# Mutating an antibody Fv against a putative pterin-4-alpha-carbinolamine dehydratase

The target was a bacterial putative pterin-4-alpha-carbinolamine dehydratase: MAYDRTLLSPDALQTFLTQHPAWKHEGGMIRRTYEAPSFLEGIAFVERVAKAAEAADHHPDIDIRWRKVTLALVTHDAGGLTPRDTALAAEADRLFSEGAAVR

The starting Fv, numbered sequentially along each chain: VH: EVQLVESGGGLVQPGGSLRLSCAASGFTLYSYAIHWVRQAPGKGLEWVASIVPKYDRISYADSVKGRFTISADTSKNTAYLQMNSLRAEDTAVYYCARSKKSDSGGYTTPDYWGQGTLVTVSS VL: DIQMTQSPSSLSASVGDRVTITCRASQSIYGEFAWYQQKPGKAPKLLIYSTDNLQSGVPSRFSGSRSGTDFTLTISSLQPEDFATYYCQQGYFASLRLTFGQGTKVEIK

This is the structural model for those sequences.
Amino acid sequence: MAYDRTLLSPDALQTFLTQHPAWKHEGGMIRRTYEAPSFLEGIAFVERVAKAAEAADHHPDIDIRWRKVTLALVTHDAGGLTPRDTALAAEADRLFSEGAAVR
Amino acid sequence: EVQLVESGGGLVQPGGSLRLSCAASGFTLYSYAIHWVRQAPGKGLEWVASIVPKYDRISYADSVKGRFTISADTSKNTAYLQMNSLRAEDTAVYYCARSKKSDSGGYTTPDYWGQGTLVTVSS
Amino acid sequence: DIQMTQSPSSLSASVGDRVTITCRASQSIYGEFAWYQQKPGKAPKLLIYSTDNLQSGVPSRFSGSRSGTDFTLTISSLQPEDFATYYCQQGYFASLRLTFGQGTKVEIK
């Protein structure tokens, strides 16, 4: 197989949620809402996430409400959450922190 | 034949700047990741920066963020590392290396490396 | 960030010996794992990619394996051309970041 379709164990998911407490497990997905300092900074954050997602060939749902950006992740062809979801979620957190650090 | 040739190294004072080039041949750089990895004299390998030009996806090691800029000119099949505000600890041989997209979707396994170019930062 | 700890830092061995080098990740990582060989004055050379896949042109005496967060490079019967420094390397899914172990120098006994 070209990539691992193994679902996250309950323990692995709980470990992720403990390490990344702003992420929530809802409706079979993980999701987080980020609040950017401005609309344009929110768009810049989305662009950084989009580049990472395209390179990884794994994409979140993205909802933008002015300065609030919500990312939601699941692996549809695996039928649930996989390590691809939590890894991209962790990268999104890092990309957001990098934008905030520029302040 | 796949080749990567680094150039632009030399002696520079602290606070100075250098631009390194990585000329690629035998493959089209656009769809690959290009990595800069450095090695201080007698020390191990340290990742510096990466770019995937196709997606304009760029990353930097924390130690160089804000001082170094990686870029690519796909018309010249060449990647660059602009190094500003150089410090003594930046002294190293700088390698460029490539990764193709793996079956898992990653670009993080360098398969071909150049021979390196030496950067010496000294008063 | 994930730390990659190689052991041993150096070893002395004779031609024909079985050599084992271990690299430990500080936590479980989803990504790509590789082994490299580097001889003095030369660039690193890829030996093993994706944990246990032999790169084209690399002799079959080299093999890789994994148990949890421990990755192992094995040279089944050391040859004169194998005296070099070996590095493990972890790549992260989606992160476009690379982490190298500190290296293991294999010297003639």

All structures and binding outcomes described here were computed rather than measured.

## Heavy-chain S59R

With heavy-chain S59R, predicted affinity for the target fell. The serine, in CDR-H2, had made no steady contact. The arginine formed a salt bridge with target E91 but also lay against the like-charged target R94, which lost its contact with light-chain R97. With heavy-chain R57 already nearby, the site may have become too positive. The starting design remained the current lead.

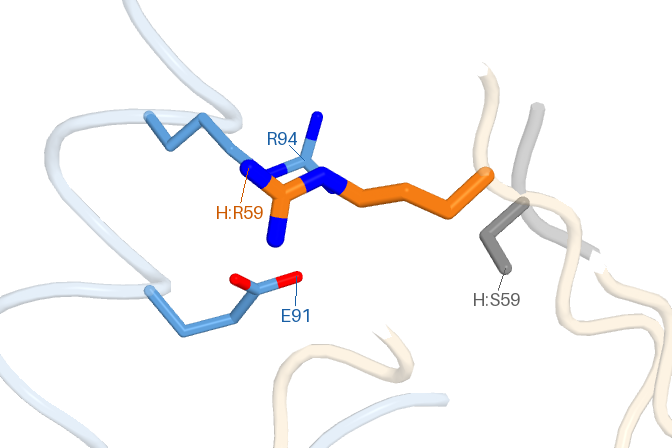
Heavy-chain S59R beside target E91 and R94, with the old side chain gray, the new one orange and target residues blue. The close-ups each come from a single predicted structure, whose polar contacts are dashed; the text goes by what most predictions agree on, which may be fewer bonds.

## Heavy-chain Y55K + light-chain S95Y

Modelling of heavy-chain Y55K + light-chain S95Y indicated greatly impaired binding. Heavy-chain Y55 had rested on target E54 and A55, while light-chain S95 had only grazed target E91 and R94. The variant could not be placed reliably on the target, so its contacts were unknown. Loss of ring packing and crowding by the new tyrosine were both plausible causes.

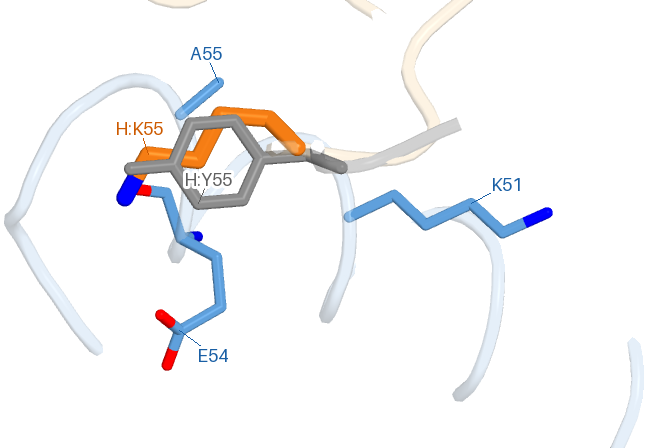
Heavy-chain Y55K, laid onto the earlier design's pose, with target K51, E54 and A55.

## Heavy-chain G105R + Y107S

Heavy-chain G105R + Y107S appeared highly detrimental to predicted binding. In CDR-H3, the glycine had lightly touched target A55, A56 and R84, and the tyrosine had packed against target A55. No dependable pose emerged. The arginine may have lacked room, or the serine may have been too small to replace the ring.

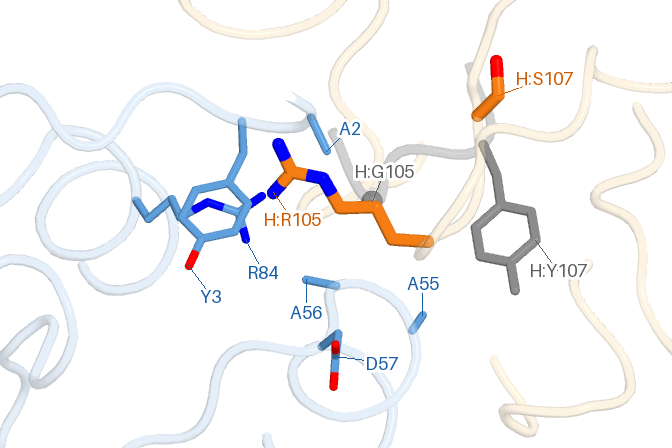
Heavy-chain G105R + Y107S, overlaid on the earlier pose, near target A55, A56, D57 and R84.

## Heavy-chain Y55F + light-chain F93Y

The binder was changed by heavy-chain Y55F + light-chain F93Y, and a large predicted impairment followed. One ring lost a hydroxyl and the other gained one. Light-chain F93, in CDR-L3, had nestled among target A56, H58, R84 and A87, where burying a polar group could be costly. Without a trustworthy pose, however, the contacts could not explain so large an effect.

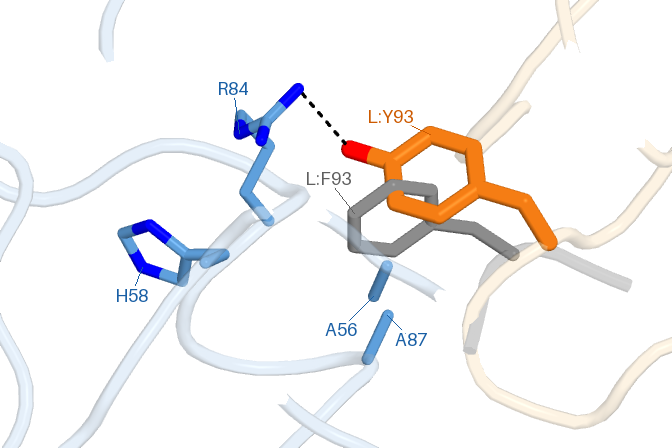
Light-chain F93Y among target A56, H58, R84 and A87.

## Heavy-chain Y55W + R57F + light-chain A94K + S95N

Following heavy-chain Y55W + R57F + light-chain A94K + S95N, the target was predicted to be bound far worse than by the current lead. The mutations enlarged the ring beside target E54 and A55, removed a salt-bridge partner of target E91, and put a long, charged side chain where light-chain A94 had met target L88. The pose was uncertain, and no single mutation could be blamed.

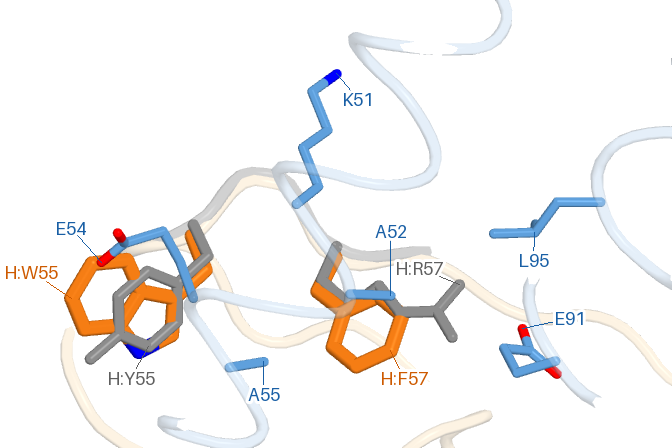
Heavy-chain Y55W + R57F, superimposed on the earlier pose, with target K51, A52, E54, A55 and E91.

## Heavy-chain D56A + light-chain F93M

When the binder carried heavy-chain D56A + light-chain F93M, its computed affinity fell sharply. Alanine could not keep the aspartate's salt bridge with target K51, and a flexible methionine replaced the flat ring against target A56, H58, R84 and A87. Either loss might have mattered, but there was no reliable complex to examine.

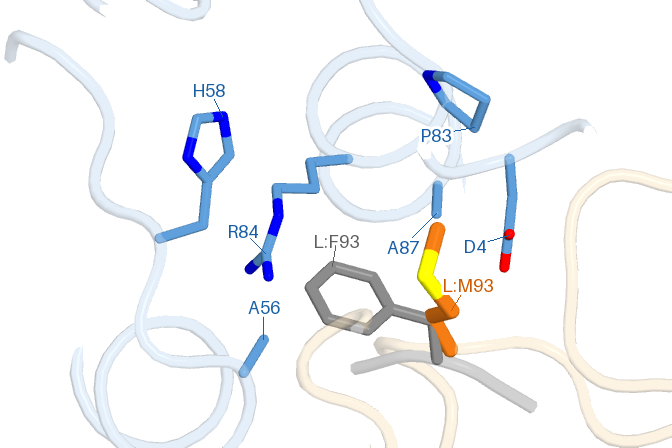
Light-chain F93M with target A56, H58, P83, R84 and A87.

## Heavy-chain R57Y

The model output for heavy-chain R57Y was improved binding. The arginine had packed against target K51 and A52 and paired with target E91, but it sat close to the positive target R94. Tyrosine kept that packing, extended it to target A55 and hydrogen-bonded to target E91. Next door, heavy-chain D56 traded packing against target K51 for a backbone hydrogen bond, while light-chain Y30 reached target A87.

A neutral side chain probably suited this site because it could cover the helix surface without repelling the target's lysine and arginine. This variant became the current lead.

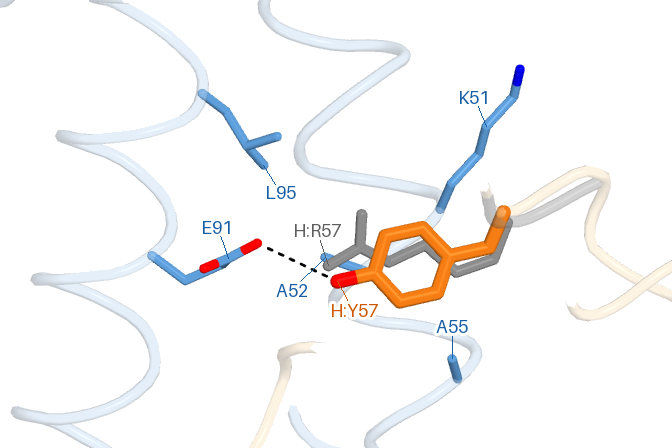
Heavy-chain R57Y with target K51, A52, A55 and E91.

## Heavy-chain Y55N

Heavy-chain Y55N appeared strongly detrimental to modelled binding. Where the tyrosine had lain against target E54 and A55, asparagine only brushed the surface. Heavy-chain K101 gained contacts with target E54, A55 and D57, including a salt bridge, yet these did not compensate. Because the mutation came alone, it showed that the tyrosine mattered, probably by covering a patch that a short polar side chain left exposed.

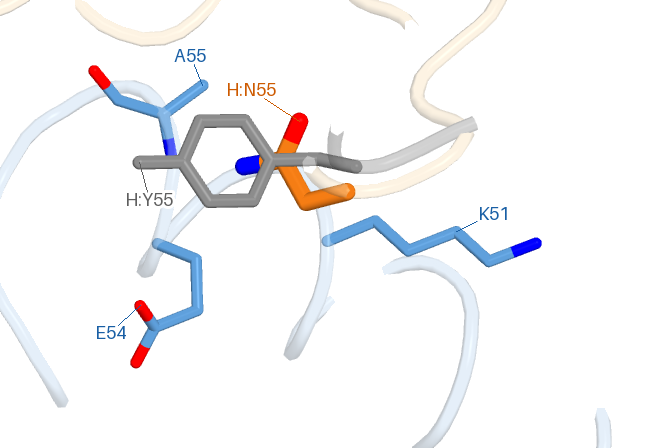
Heavy-chain Y55N beside target K51, E54 and A55.

## Heavy-chain Y57L + S104A + light-chain A94K + R97V

The current lead was altered by heavy-chain Y57L + S104A + light-chain A94K + R97V. The predicted result was severe impairment, with no credible pose. Light-chain A94 and R97 had packed against target L88 and R94, respectively. A lysine beside the hydrophobic leucine was one possible cause, but its effect could not be separated from the others.

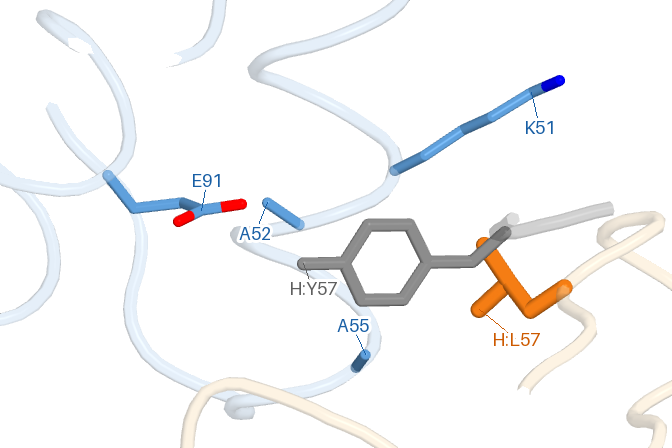
The heavy-chain Y57L mutation of this variant, with target K51, A52, A55 and E91.

## Heavy-chain Y57L

After heavy-chain Y57L alone, the target was expected to be bound about as well as by the current lead. Leucine kept the contact with target K51 but gave up target A52, A55 and E91. Light-chain S95 picked up a hydrogen bond to target E91, and light-chain F93 lost target H58. The earlier gain at this position may therefore have owed more to removing a positive charge than to adding a ring. Tyrosine was retained.

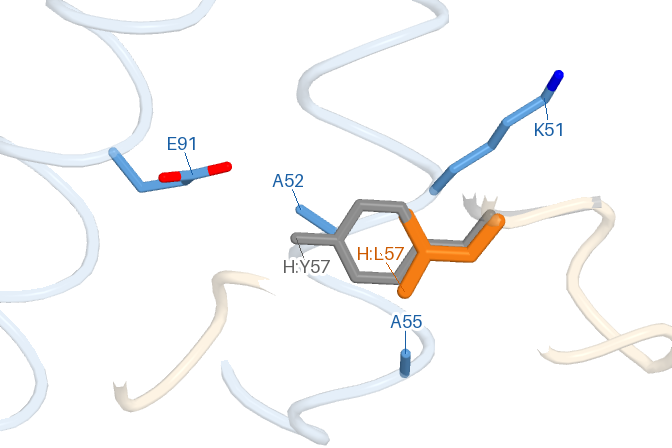
Heavy-chain Y57L near target K51, A52, A55 and E91.

## Heavy-chain S59R + S104G

With heavy-chain S59R + S104G, predicted affinity rose. Heavy-chain S59 had scarcely reached target R94, whereas the arginine formed salt bridges with target E91 and E98, though still near that like charge. The glycine preserved a backbone hydrogen bond to target R84, and heavy-chain K101 gained a hydrogen bond to the backbone of target E54.

Heavy-chain S59R had been unfavorable in the starting design. Replacing the neighboring heavy-chain R57 may since have made its charge easier to accommodate, or the glycine may have helped CDR-H3 settle. Both mutations entered the current lead.

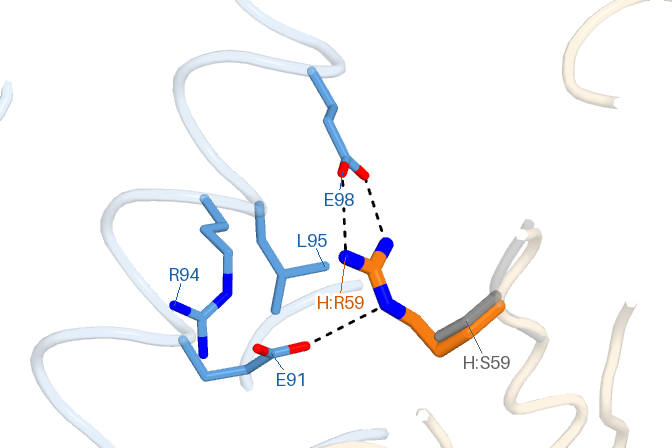
Heavy-chain S59R with target E91, R94, L95 and E98.

## Light-chain S95G

Modelling of light-chain S95G indicated essentially unaltered binding. Serine and glycine both only skimmed target E91, suggesting that the hydroxyl contributed little. Elsewhere, gains such as a salt bridge from heavy-chain K101 to target D57 came with reduced packing by light-chain Y30, F93 and R97. The current lead stayed as it was.

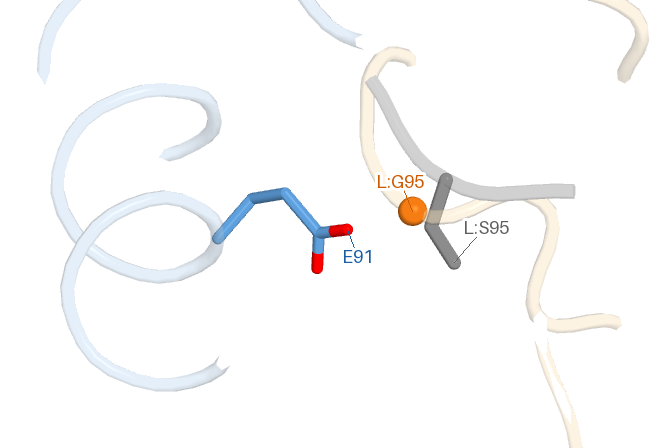
Light-chain S95G beside target E91.

## Light-chain N53K + S95G

Light-chain N53K + S95G appeared largely inconsequential for predicted binding. The asparagine, in CDR-L2, had no stable target contact, and the lysine only just reached target M1, probably too peripheral to matter. The glycine again grazed target E91, while light-chain Y30 and R97 lost contact with target R84 and R94, respectively. The variant was not adopted.

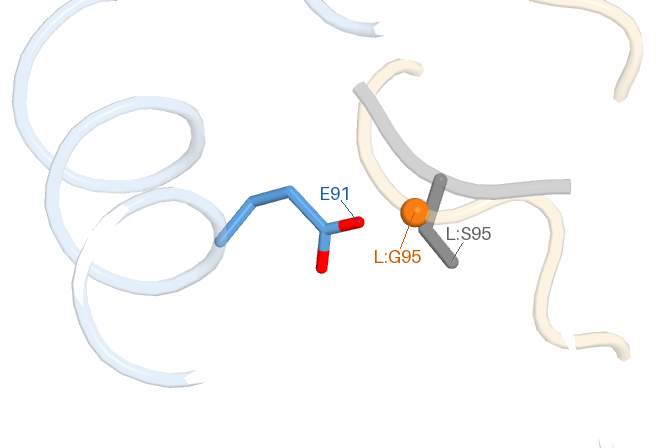
The light-chain S95G mutation of this variant, with target E91.

## Heavy-chain Y55E + G104L + light-chain A94L + R97L

The binder received heavy-chain Y55E + G104L + light-chain A94L + R97L, and computed binding was greatly impaired. Heavy-chain L104 added packing with target A2 and Y3, and light-chain L94 spread across target A56, A87 and L88. However, the pose shifted, light-chain L97 lost touch with target R94, and heavy-chain R59 lost its salt bridge to target E98. Heavy-chain E55 still met target E54 and A55, but set one acid beside another. The added hydrophobic contact seemingly could not offset these disturbances.

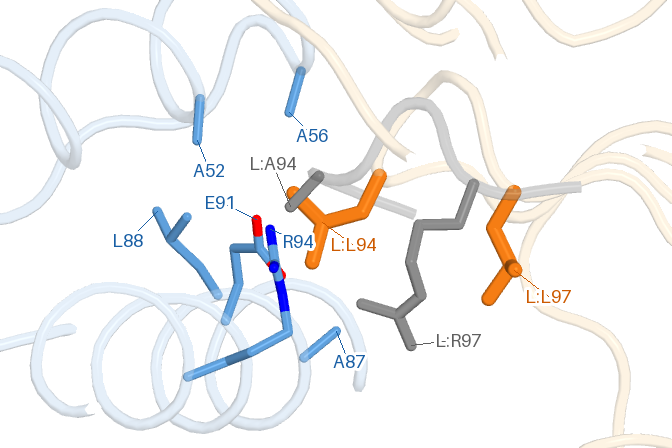
Light-chain A94L + R97L with target A56, A87, L88, E91 and R94.

## Heavy-chain D103E + light-chain Y30R + Y92P + S95G

Following heavy-chain D103E + light-chain Y30R + Y92P + S95G, the target was predicted to be bound better than by the current lead. Heavy-chain D103 had hardly touched the target's N-terminus, but the longer glutamate packed against target A2 and made a backbone hydrogen bond to target R84. In CDR-L1, the tyrosine had covered target P83, R84 and A87, whereas the arginine lay along target T86 and A87 and hydrogen-bonded to target Q19.

Light-chain position 92 made no steady contact before or after, and light-chain G95 stayed marginal, so any contribution from them probably came through loop shape. Heavy-chain K101 gained a salt bridge with target D57, while light-chain F93 lost target A56 and A87. Longer side chains reaching new partners may have helped, though none was tested alone. All four mutations were carried forward.

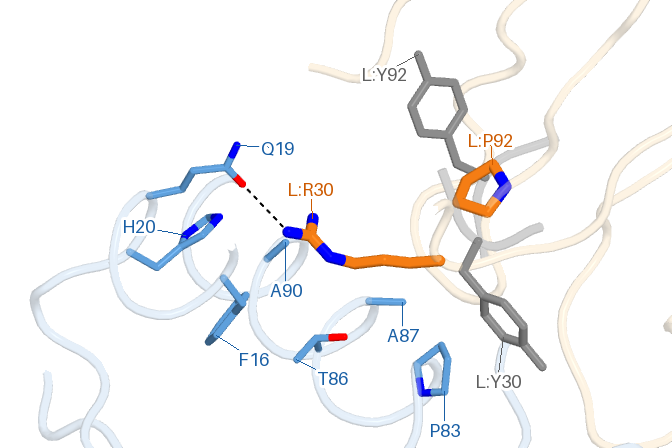
Light-chain Y30R + Y92P with target Q19, P83, T86 and A87.

## Light-chain S28Y + G95Y

When the binder carried light-chain S28Y + G95Y, its predicted affinity dropped steeply. Light-chain S28 had grazed target A12, and its replacement found no steady partner. Light-chain Y95 pressed against target E91 and R94, which glycine had only brushed. Meanwhile, heavy-chain R59 lost packing with target E91, and hydrogen bonds from heavy-chain G105 to target R84 and from light-chain Q27 to target Q19 disappeared. The bulky ring may have pushed more useful contacts apart.

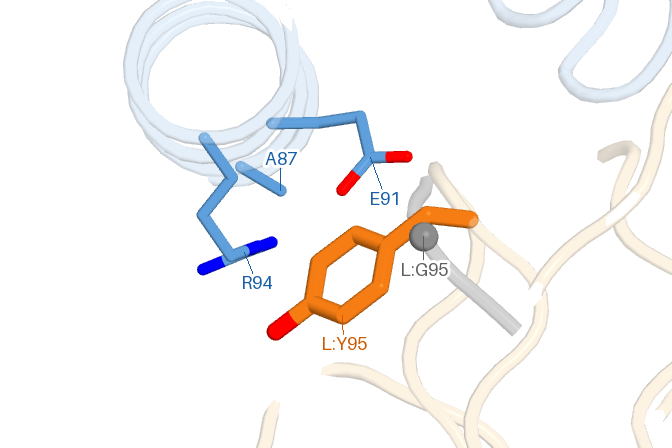
Light-chain G95Y near target A87, E91 and R94.

## Heavy-chain G104F + light-chain G95N

The model output for heavy-chain G104F + light-chain G95N was severely impaired binding. The phenylalanine kept the backbone hydrogen bond to target R84 and reached target R5, and the asparagine packed against target E91. However, heavy-chain K101 lost its salt bridge with target D57, heavy-chain G105 lost its bond to target R84, and light-chain E32 came near the like-charged target D4. Replacing the glycines may have distorted one or both loops. The current lead was kept.

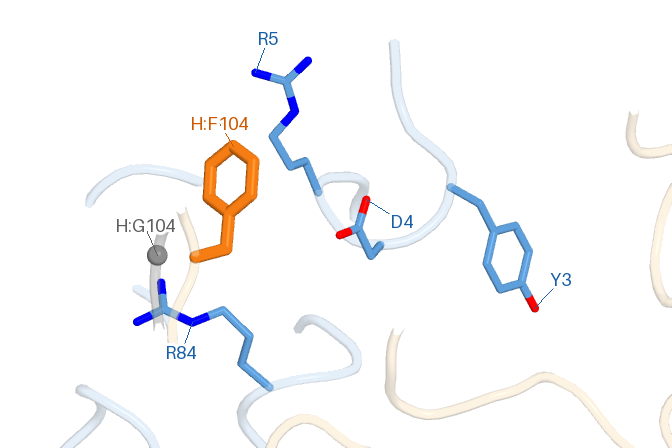
Heavy-chain G104F with target Y3, D4, R5 and R84.

## The resulting design

The best design carried heavy-chain R57Y + S59R + D103E + S104G + light-chain Y30R + Y92P + S95G, and was predicted to bind far better than the starting Fv.

Its sequence: VH: EVQLVESGGGLVQPGGSLRLSCAASGFTLYSYAIHWVRQAPGKGLEWVASIVPKYDYIRYADSVKGRFTISADTSKNTAYLQMNSLRAEDTAVYYCARSKKSEGGGYTTPDYWGQGTLVTVSS VL: DIQMTQSPSSLSASVGDRVTITCRASQSIRGEFAWYQQKPGKAPKLLIYSTDNLQSGVPSRFSGSRSGTDFTLTISSLQPEDFATYYCQQGPFAGLRLTFGQGTKVEIK

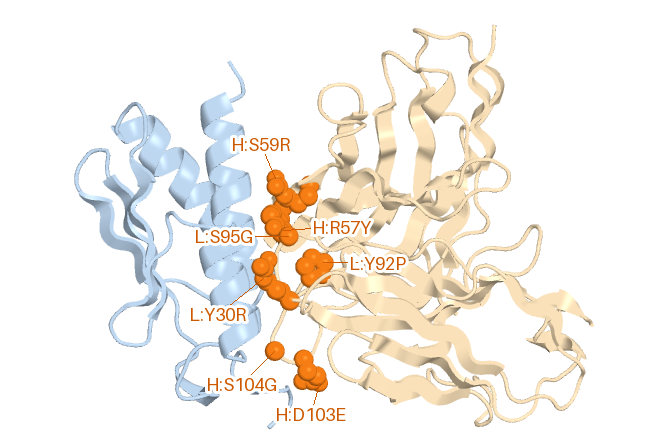
The whole final complex, with the target pale blue, the binder pale orange and side chains that differ from the start as orange spheres.

## What this target wanted from a binder

Along the target helix from K51 to A55, the predictions favored broad, uncharged side chains, with heavy-chain Y55, Y57 and Y107 gathered around target A55. Every variant that replaced heavy-chain Y55 fared far worse, although only asparagine was tested alone. Heavy-chain position 57 preferred tyrosine to arginine and tolerated leucine. Complementary charges flanked this patch, heavy-chain D56 pairing with target K51 and heavy-chain K101 with target D57.

Target E91 and E98 accepted positive partners in heavy-chain R59 and, for E98, heavy-chain K65. Target R94 lay between the two acids, however, and the predictions disfavored arginines at heavy-chain positions 57 and 59 together.

Target R84 was held through backbone hydrogen bonds with heavy-chain E103, G104 and G105. Nearby, the favored design kept nonpolar light-chain F93 and A94 against target P83, R84, A87 and L88, while polar light-chain Q27 and R30 reached target Q19.

The predictions favored glycine or serine at heavy-chain position 104 and light-chain position 95. Other residues there, and replacements of heavy-chain G105 or light-chain F93, A94 or R97, appeared only in much poorer variants, though always alongside other mutations. Overall, the predictions argued against added bulk that won new packing at the expense of existing salt bridges and hydrogen bonds.